User: The target is ribosomal protein L7/L12 from Clostridium, possibly just one domain of it, and the binder is a 93-residue minibinder.

Target: MRYNMDYLILCVIVLYISILTNKIDSLQKHITRMNSNLIKIAKQVGIPEDPLDDELKSIIDKDGKIKAIKKCREVTGFGLKEAKDYVDNLK

Starting binder: SPDEAMKALMVAILSIVIANTLRRLKNFVDDVDEVVKDLKKEIEEDAKKGGKKSKEEQEEDAKEDLEDVLPDYIAIVITLEIAIELLKAVLNS

Predicted structure:
């Protein structure tokens, strides 16, 4: 019976972690979509590019897109798809 | 009974965790599959145009990117395994 209380506490902790992880994943995807939209608008109105964008473009030119995806993930913490989408939209 | 109610609550919680973790796994696999397919296409197209890097170099770079997501995959699988083992323990109690 004491073991049942310990298991319940573990279940609640695992549930809390699961909920937090899901919210973090959702927020990262939302931020990626917002950034992509901001880049599109900035290009249309001629706003100067982000220093990260300049660095990634240099990497694409020297080492290729795939290396730029790796650097993007390192700097931003994006998932693989989000980082590839970011790099794909730089041109 | 209180013991049966507690057991039912633990089963419900773990069922939710397992379902959510399976959804995360599916989304992860779908995202990786999409990226792999796109990269394969881009590598082949670049090779036809005489790109800056050889096909083999680009494939190795892609492998490095894919290996970097292994911790994310492992975290999902470990979460799933923990939830399943807890469920088995609750059901055997």
């Amino acid at each position: 019976m004491r073991y049942n209380m310990d298991y319940l506490i573990l279940c609640v902790i695992v549930l809390y972690i699961s909920i937090l992880t899901n919210k973090i994943d959702s927020l990262q995807k939302h931020i990626t979509r917002m950034n992509s939209n901001l880049i599109k608008i900035a290009k249309q109105v001629g706003i100067p590019e982000d220093p990260l964008d300049d660095e990634l473009k240099s990497i694409i030119d020297k080492d290729g897109k795939i290396k730029a995806i790796k650097k993007c993930r390192e700097v931003t913490g994006f998932g693989l798809k989000e980082a590839k989408d970011y790099v794909d939209n730089l041109k | 009974s209180p013991d049966e109610a507690m057991k039912a609550l633990m089963v419900a919680i773990l069922s939710i965790v397992i379902a959510n973790t399976l959804r995360r796994l599916k989304n992860f696999v779908d995202d990786v599959d999409e990226v792999v397919k796109d990269l394969k296409k881009e590598i082949e197209e670049d090779a036809k145009k005489g790109g800056k890097k050889s096909k083999e170099e680009q494939e190795e770079d892609a492998k490095e990117d894919l290996e970097d997501v292994l911790p994310d995959y492992i975290a999902i699988v470990i979460t799933l395994e923990i939830a399943i083992e807890l469920l088995k323990a609750v059901l055997n109690s």

What is the site like?

Expert: It is almost entirely helical. Binder helix 1 runs along a nonpolar stretch of the target that includes L8, C11 and L15. It then joins helix 2 against a second region, where lysines and R73 surround the target's I66 and L80. All structures and binding effects here come from computation rather than measurement.

Each candidate is compared with the parent sequence, meaning the best design so far.

User: What would you expect from D38K in the binder?

Expert: Expect weaker binding, likely. D38 in helix 1 forms a salt bridge with target K84. Lysine would put two positive charges together, a plausible cause, although the candidate has no reliable predicted pose.

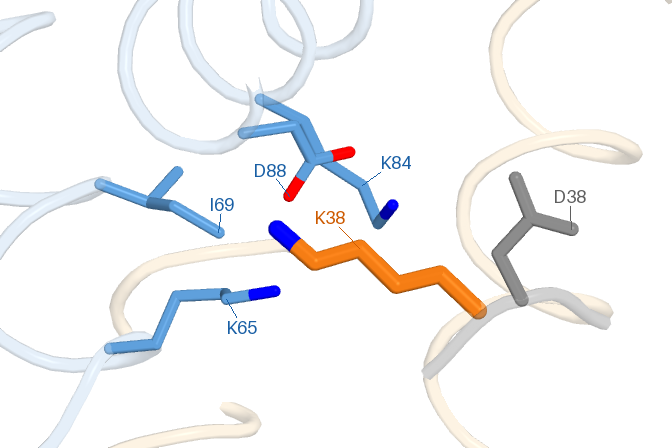
D38K overlaid on the parent pose near target K65, K84 and D88, with the old side chain gray, the new one orange and target residues blue. Throughout, dashed lines are the polar contacts of just the one model drawn; the discussion ignores those that don't recur across predictions.

User: Following D72Y, how does the binder compare with the parent sequence?

Expert: It is predicted to bind worse. D72 in helix 2 pairs with target R73. Tyrosine's placement is uncertain, but a neutral ring cannot supply that salt bridge.

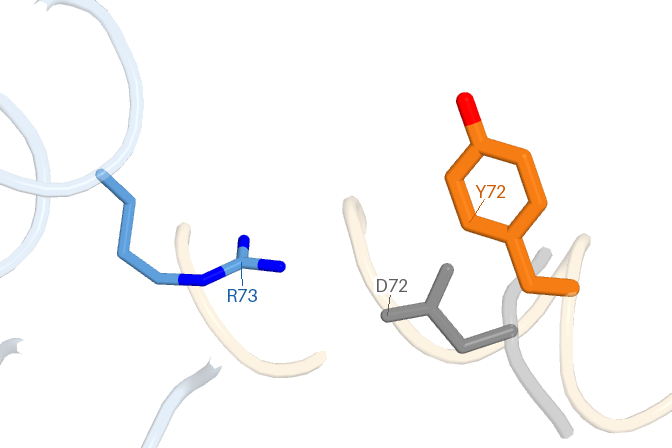
D72Y overlaid on the parent pose beside target R73.

User: What does V17A do to binding?

Expert: It strengthens predicted binding. Alanine at this helix 1 position touches target V14 and L15, just as valine does. Nearby, binder I13 gains contact with target V12, and binder I16 with target L15, suggesting that the smaller side chain lets the helices settle closer. V17A joins the parent sequence.

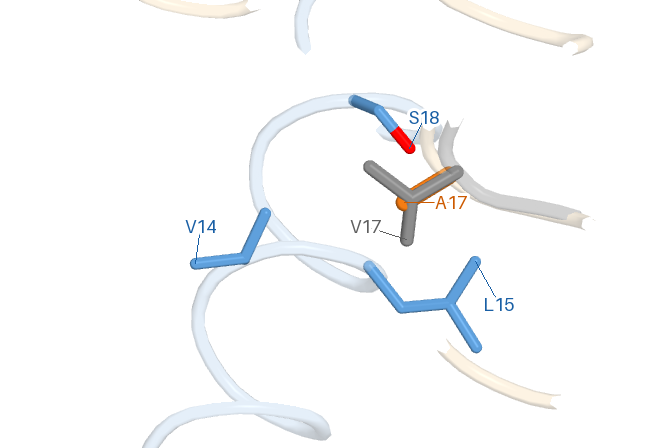
V17A with target V14, L15 and S18.

User: Does D31F improve binding?

Expert: No, it makes predicted binding far worse. D31 in helix 1 bridges to target K29 and rests against K81, though it also lies near the like-charged E82. No dependable pose emerges with phenylalanine. Losing the bridge and placing a ring among charges probably outweighs any relief from repulsion.

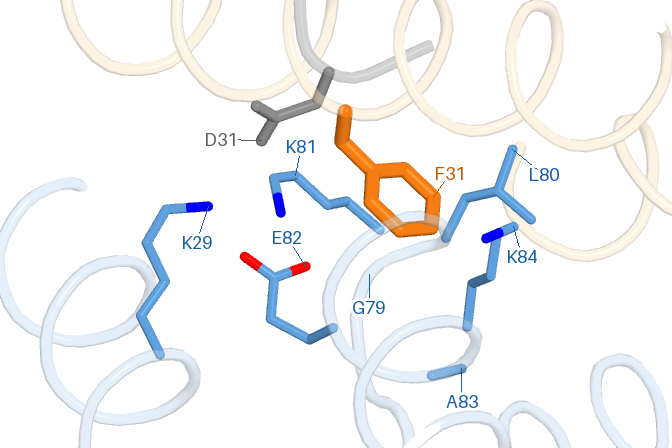
D31F overlaid on the parent pose near target K29, K81 and E82.

User: What would you expect from R24K?

Expert: Expect much weaker binding. R24 in helix 1 lies against target T21 and forms a salt bridge with D25. Lysine keeps the charge, yet the complex becomes uncertain, so arginine's reach and broad hydrogen-bonding tip may be what matters.

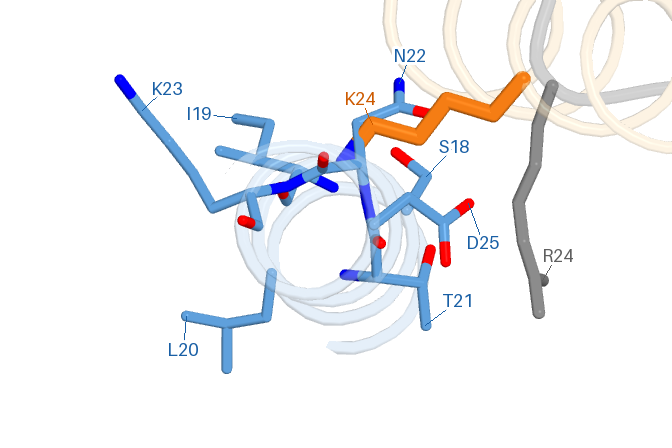
R24K overlaid on the parent pose near target T21 and D25.

User: Following E64R, how does the binder compare?

Expert: It is predicted to bind far worse than the parent sequence. E64 in helix 2 pairs with target K67. Arginine cannot be placed with confidence, but it would presumably face repulsion from that lysine and nearby target K70.

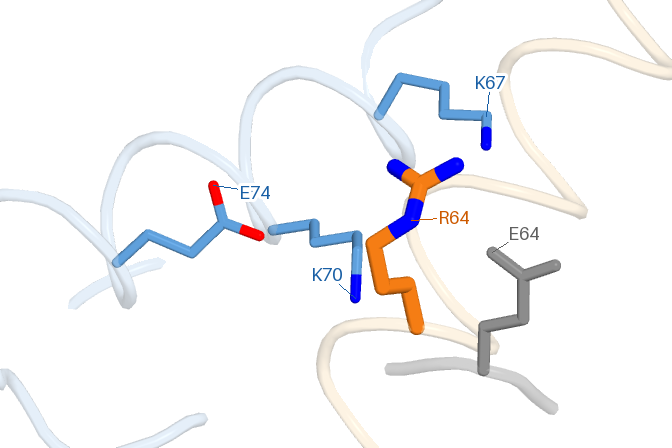
E64R overlaid on the parent pose near target K67, K70 and E74.

User: What does I13F do to binding?

Expert: It greatly weakens predicted binding in this parent sequence. I13 in helix 1 nestles against target C11, V12 and L15. Phenylalanine is also nonpolar, though larger, and without a trustworthy pose the contacts do not explain the drop.

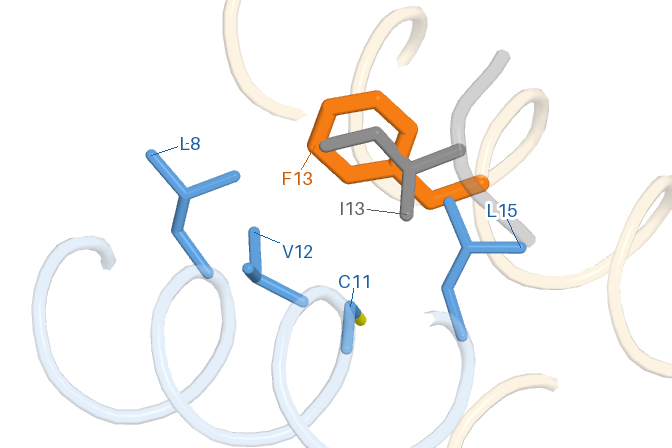
I13F with target L8, C11, V12 and L15.

User: Does D61Y improve binding?

Expert: No, computed binding is far worse. Binder D61 in helix 2 touches target I66 and forms a salt bridge with K67, whereas tyrosine only grazes I66 and L80. Binder D68 gains a bridge to target R73, but binder I43 leaves target I66, and the binder's loop residues K52 and K53 lose their hydrogen bonds to the target backbone at D61 and D63. The ring seems to unsettle this whole region.

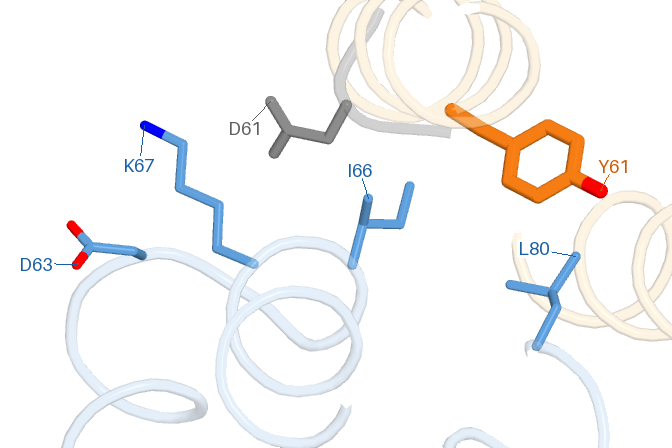
D61Y with target D63, I66, K67 and L80.

User: What would you expect from I13E?

Expert: Expect much weaker binding, probably. The model settles on no clear arrangement. Where isoleucine meets target C11, V12 and L15, glutamate would likely bury a charge with nothing to balance it.

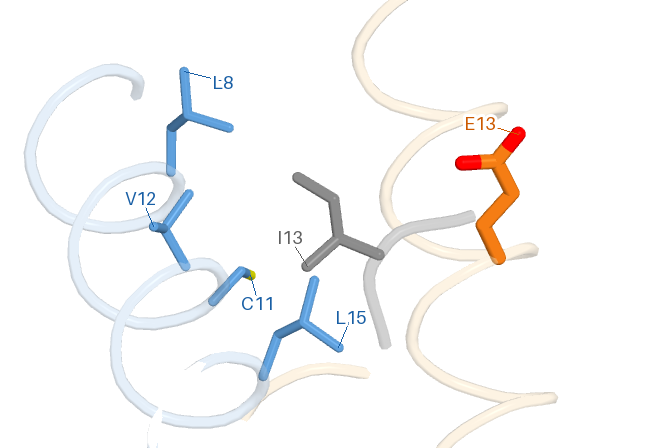
I13E overlaid on the parent pose near target C11, V12 and L15.

User: Following L86F, how does the candidate compare?

Expert: It is modelled as binding far worse. L86 in helix 2 sits against target L10. A rigid ring may not fit the space leucine occupies, though the predicted structure is too uncertain to show that.

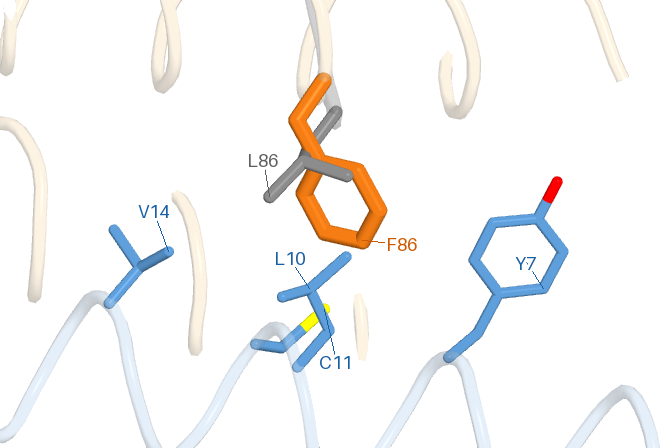
L86F overlaid on the parent pose near target Y7, L10, C11 and V14.

User: What does V35Y do?

Expert: It sharply weakens predicted binding. V35 in helix 1 tucks against target L80, K81 and K84. Compact valine suits a niche lined by leucine and lysine carbon chains. Tyrosine yields no reliable pose, perhaps because it crowds that niche.

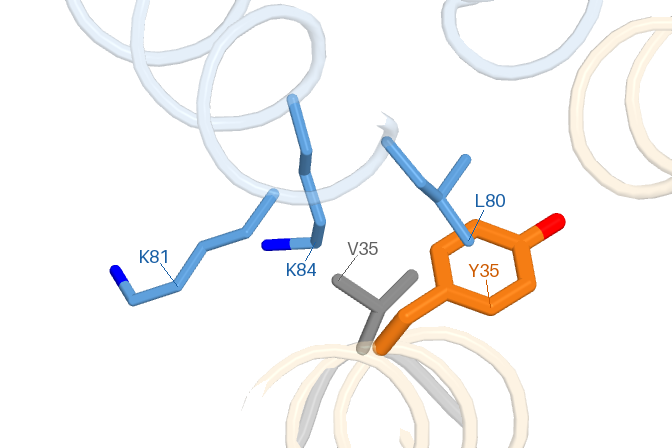
V35Y overlaid on the parent pose near target L80, K81 and K84.

User: Does D72L improve binding?

Expert: No, predicted binding is far worse, and the docking is uncertain. Like tyrosine, leucine removes the charge that pairs with target R73. Setbacks with two differently shaped neutral residues suggest that the salt bridge matters.

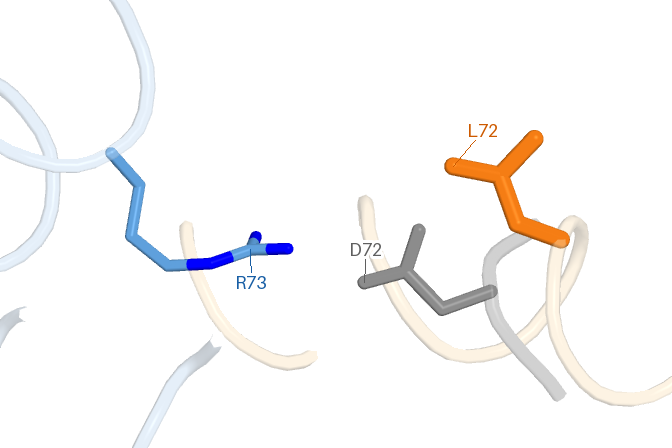
D72L overlaid on the parent pose beside target R73.

User: What would you expect from D65L?

Expert: Expect stronger binding, probably. D65 in helix 2 touches target K70 without forming a salt bridge. Leucine keeps that contact and also reaches target I66, I69 and L80, although binder A62 loses touch with I66. Covering this nonpolar patch likely explains the gain. The parent sequence now carries V17A+D65L.

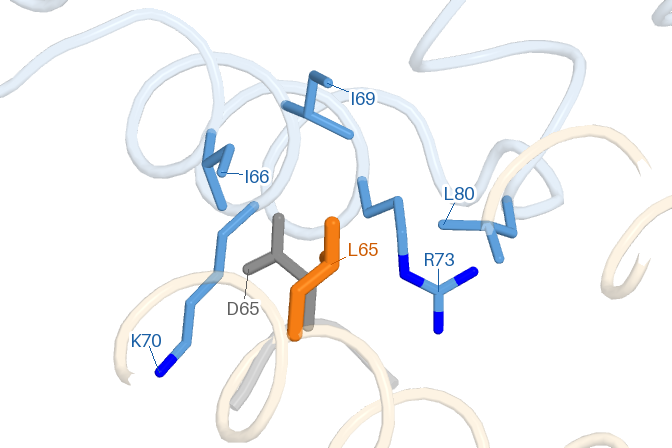
D65L with target I66, I69, K70 and L80.

User: Following E64D, how does the binder compare?

Expert: It is predicted to bind comparably. The shorter acid bridges to target K70 in place of K67, apparently an even trade. Binder S93 also picks up contact with target M1. The parent sequence keeps E64.

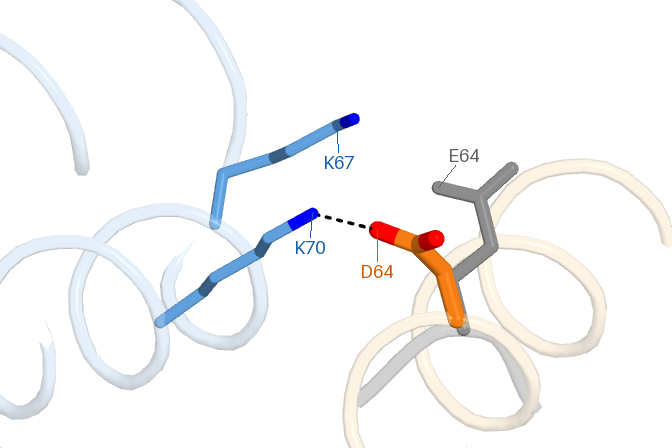
E64D with target K67 and K70.

User: What does I13F do in the V17A+D65L parent sequence?

Expert: Nothing notable; predicted binding holds steady. Phenylalanine retains isoleucine's contacts with target C11, V12 and L15 and adds L8, while binder L9 loses its contact with L8. The same mutation is very costly without D65L, so a firmer hold elsewhere may help the interface accommodate the ring. I13 stays.

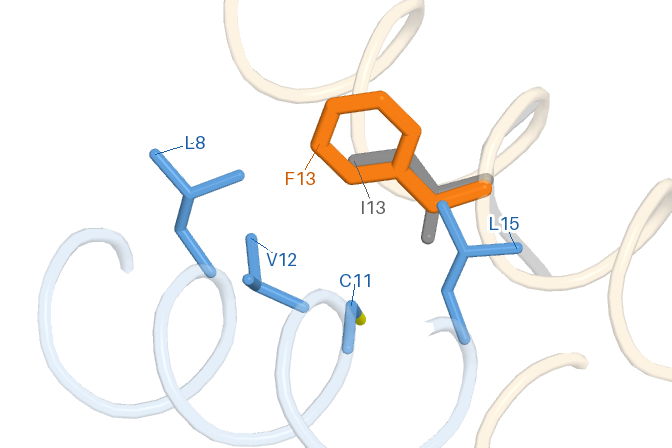
I13F beside target L8, C11, V12 and L15.

User: Does T79Q improve binding?

Expert: Yes, according to the prediction. T79 in helix 2 has no consistent contact with the target. Glutamine hydrogen-bonds to target T21, probably because its longer side chain spans the gap, and binder L14 gains contact with target V14. T79Q is carried forward.

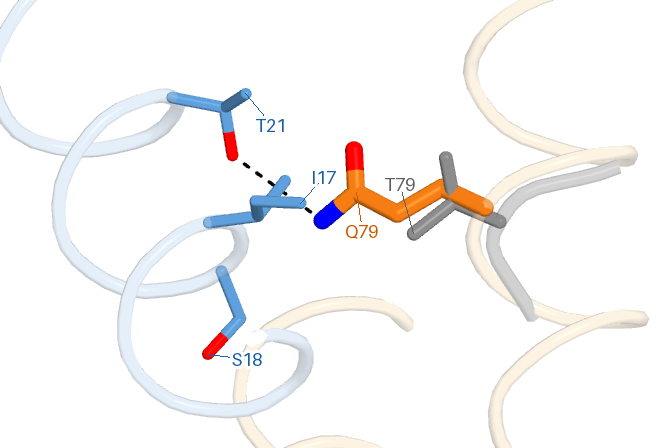
T79Q with target I17, S18 and T21.

User: What would you expect from L65F?

Expert: Expect much weaker binding. Phenylalanine still touches target I66 and L80 but gives up leucine's contacts with I69 and K70. Binder D68 gains contact with target K70, yet binder E42 loses its bridge to target K84, and binder I43 and D61 no longer rest against target I66 and K67, respectively. The patch appears to need leucine's shape as well as its nonpolar character, so L65 stays.

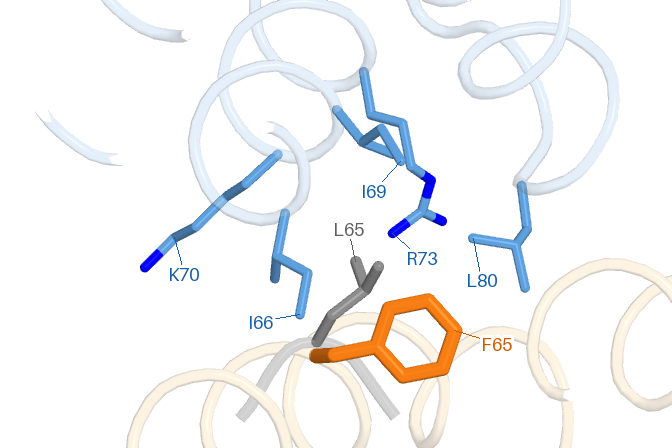
L65F with target I66, I69, K70 and L80.

User: Which design comes out best overall?

Expert: V17A+D65L+T79Q, which is predicted to bind far better than the start and has a confidently modelled interface.

Final binder: SPDEAMKALMVAILSIAIANTLRRLKNFVDDVDEVVKDLKKEIEEDAKKGGKKSKEEQEEDAKELLEDVLPDYIAIVIQLEIAIELLKAVLNS

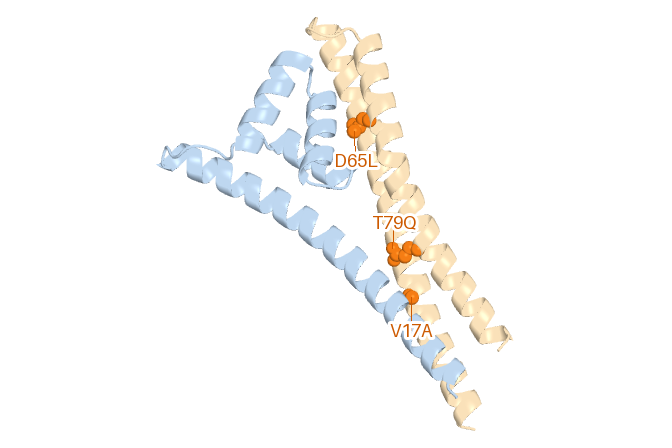
The final complex, with the target pale blue, the binder pale orange and the V17A+D65L+T79Q side chains as orange spheres.

User: What does this target want from a binder?

Expert: The predictions favor nonpolar side chains of the right size. Along the target's L8 to L15 stretch, that means small alanine at binder position 17, leucine at 86 and isoleucine at 13, where phenylalanine is tolerated in only one background. Binder M6, L9, M10 and L14 also line this stretch, though no candidate varies them. Around target I66 and L80, the favored binder residues are leucine at 65 and compact valine at 35.

They also favor matched polar partners: acids at binder positions 31, 38, 61, 64 and 72 facing the target's lysines and R73, arginine at 24 for target D25, and glutamine at 79 to reach target T21. Either acid serves at 64.

They argue against neutralizing or reversing a salt-bridging acid, swapping binder R24 for lysine, putting glutamate at 13, or placing aromatic rings at 35, 65 or 86. The acid worth replacing here is one that forms no salt bridge and sits beside a nonpolar patch.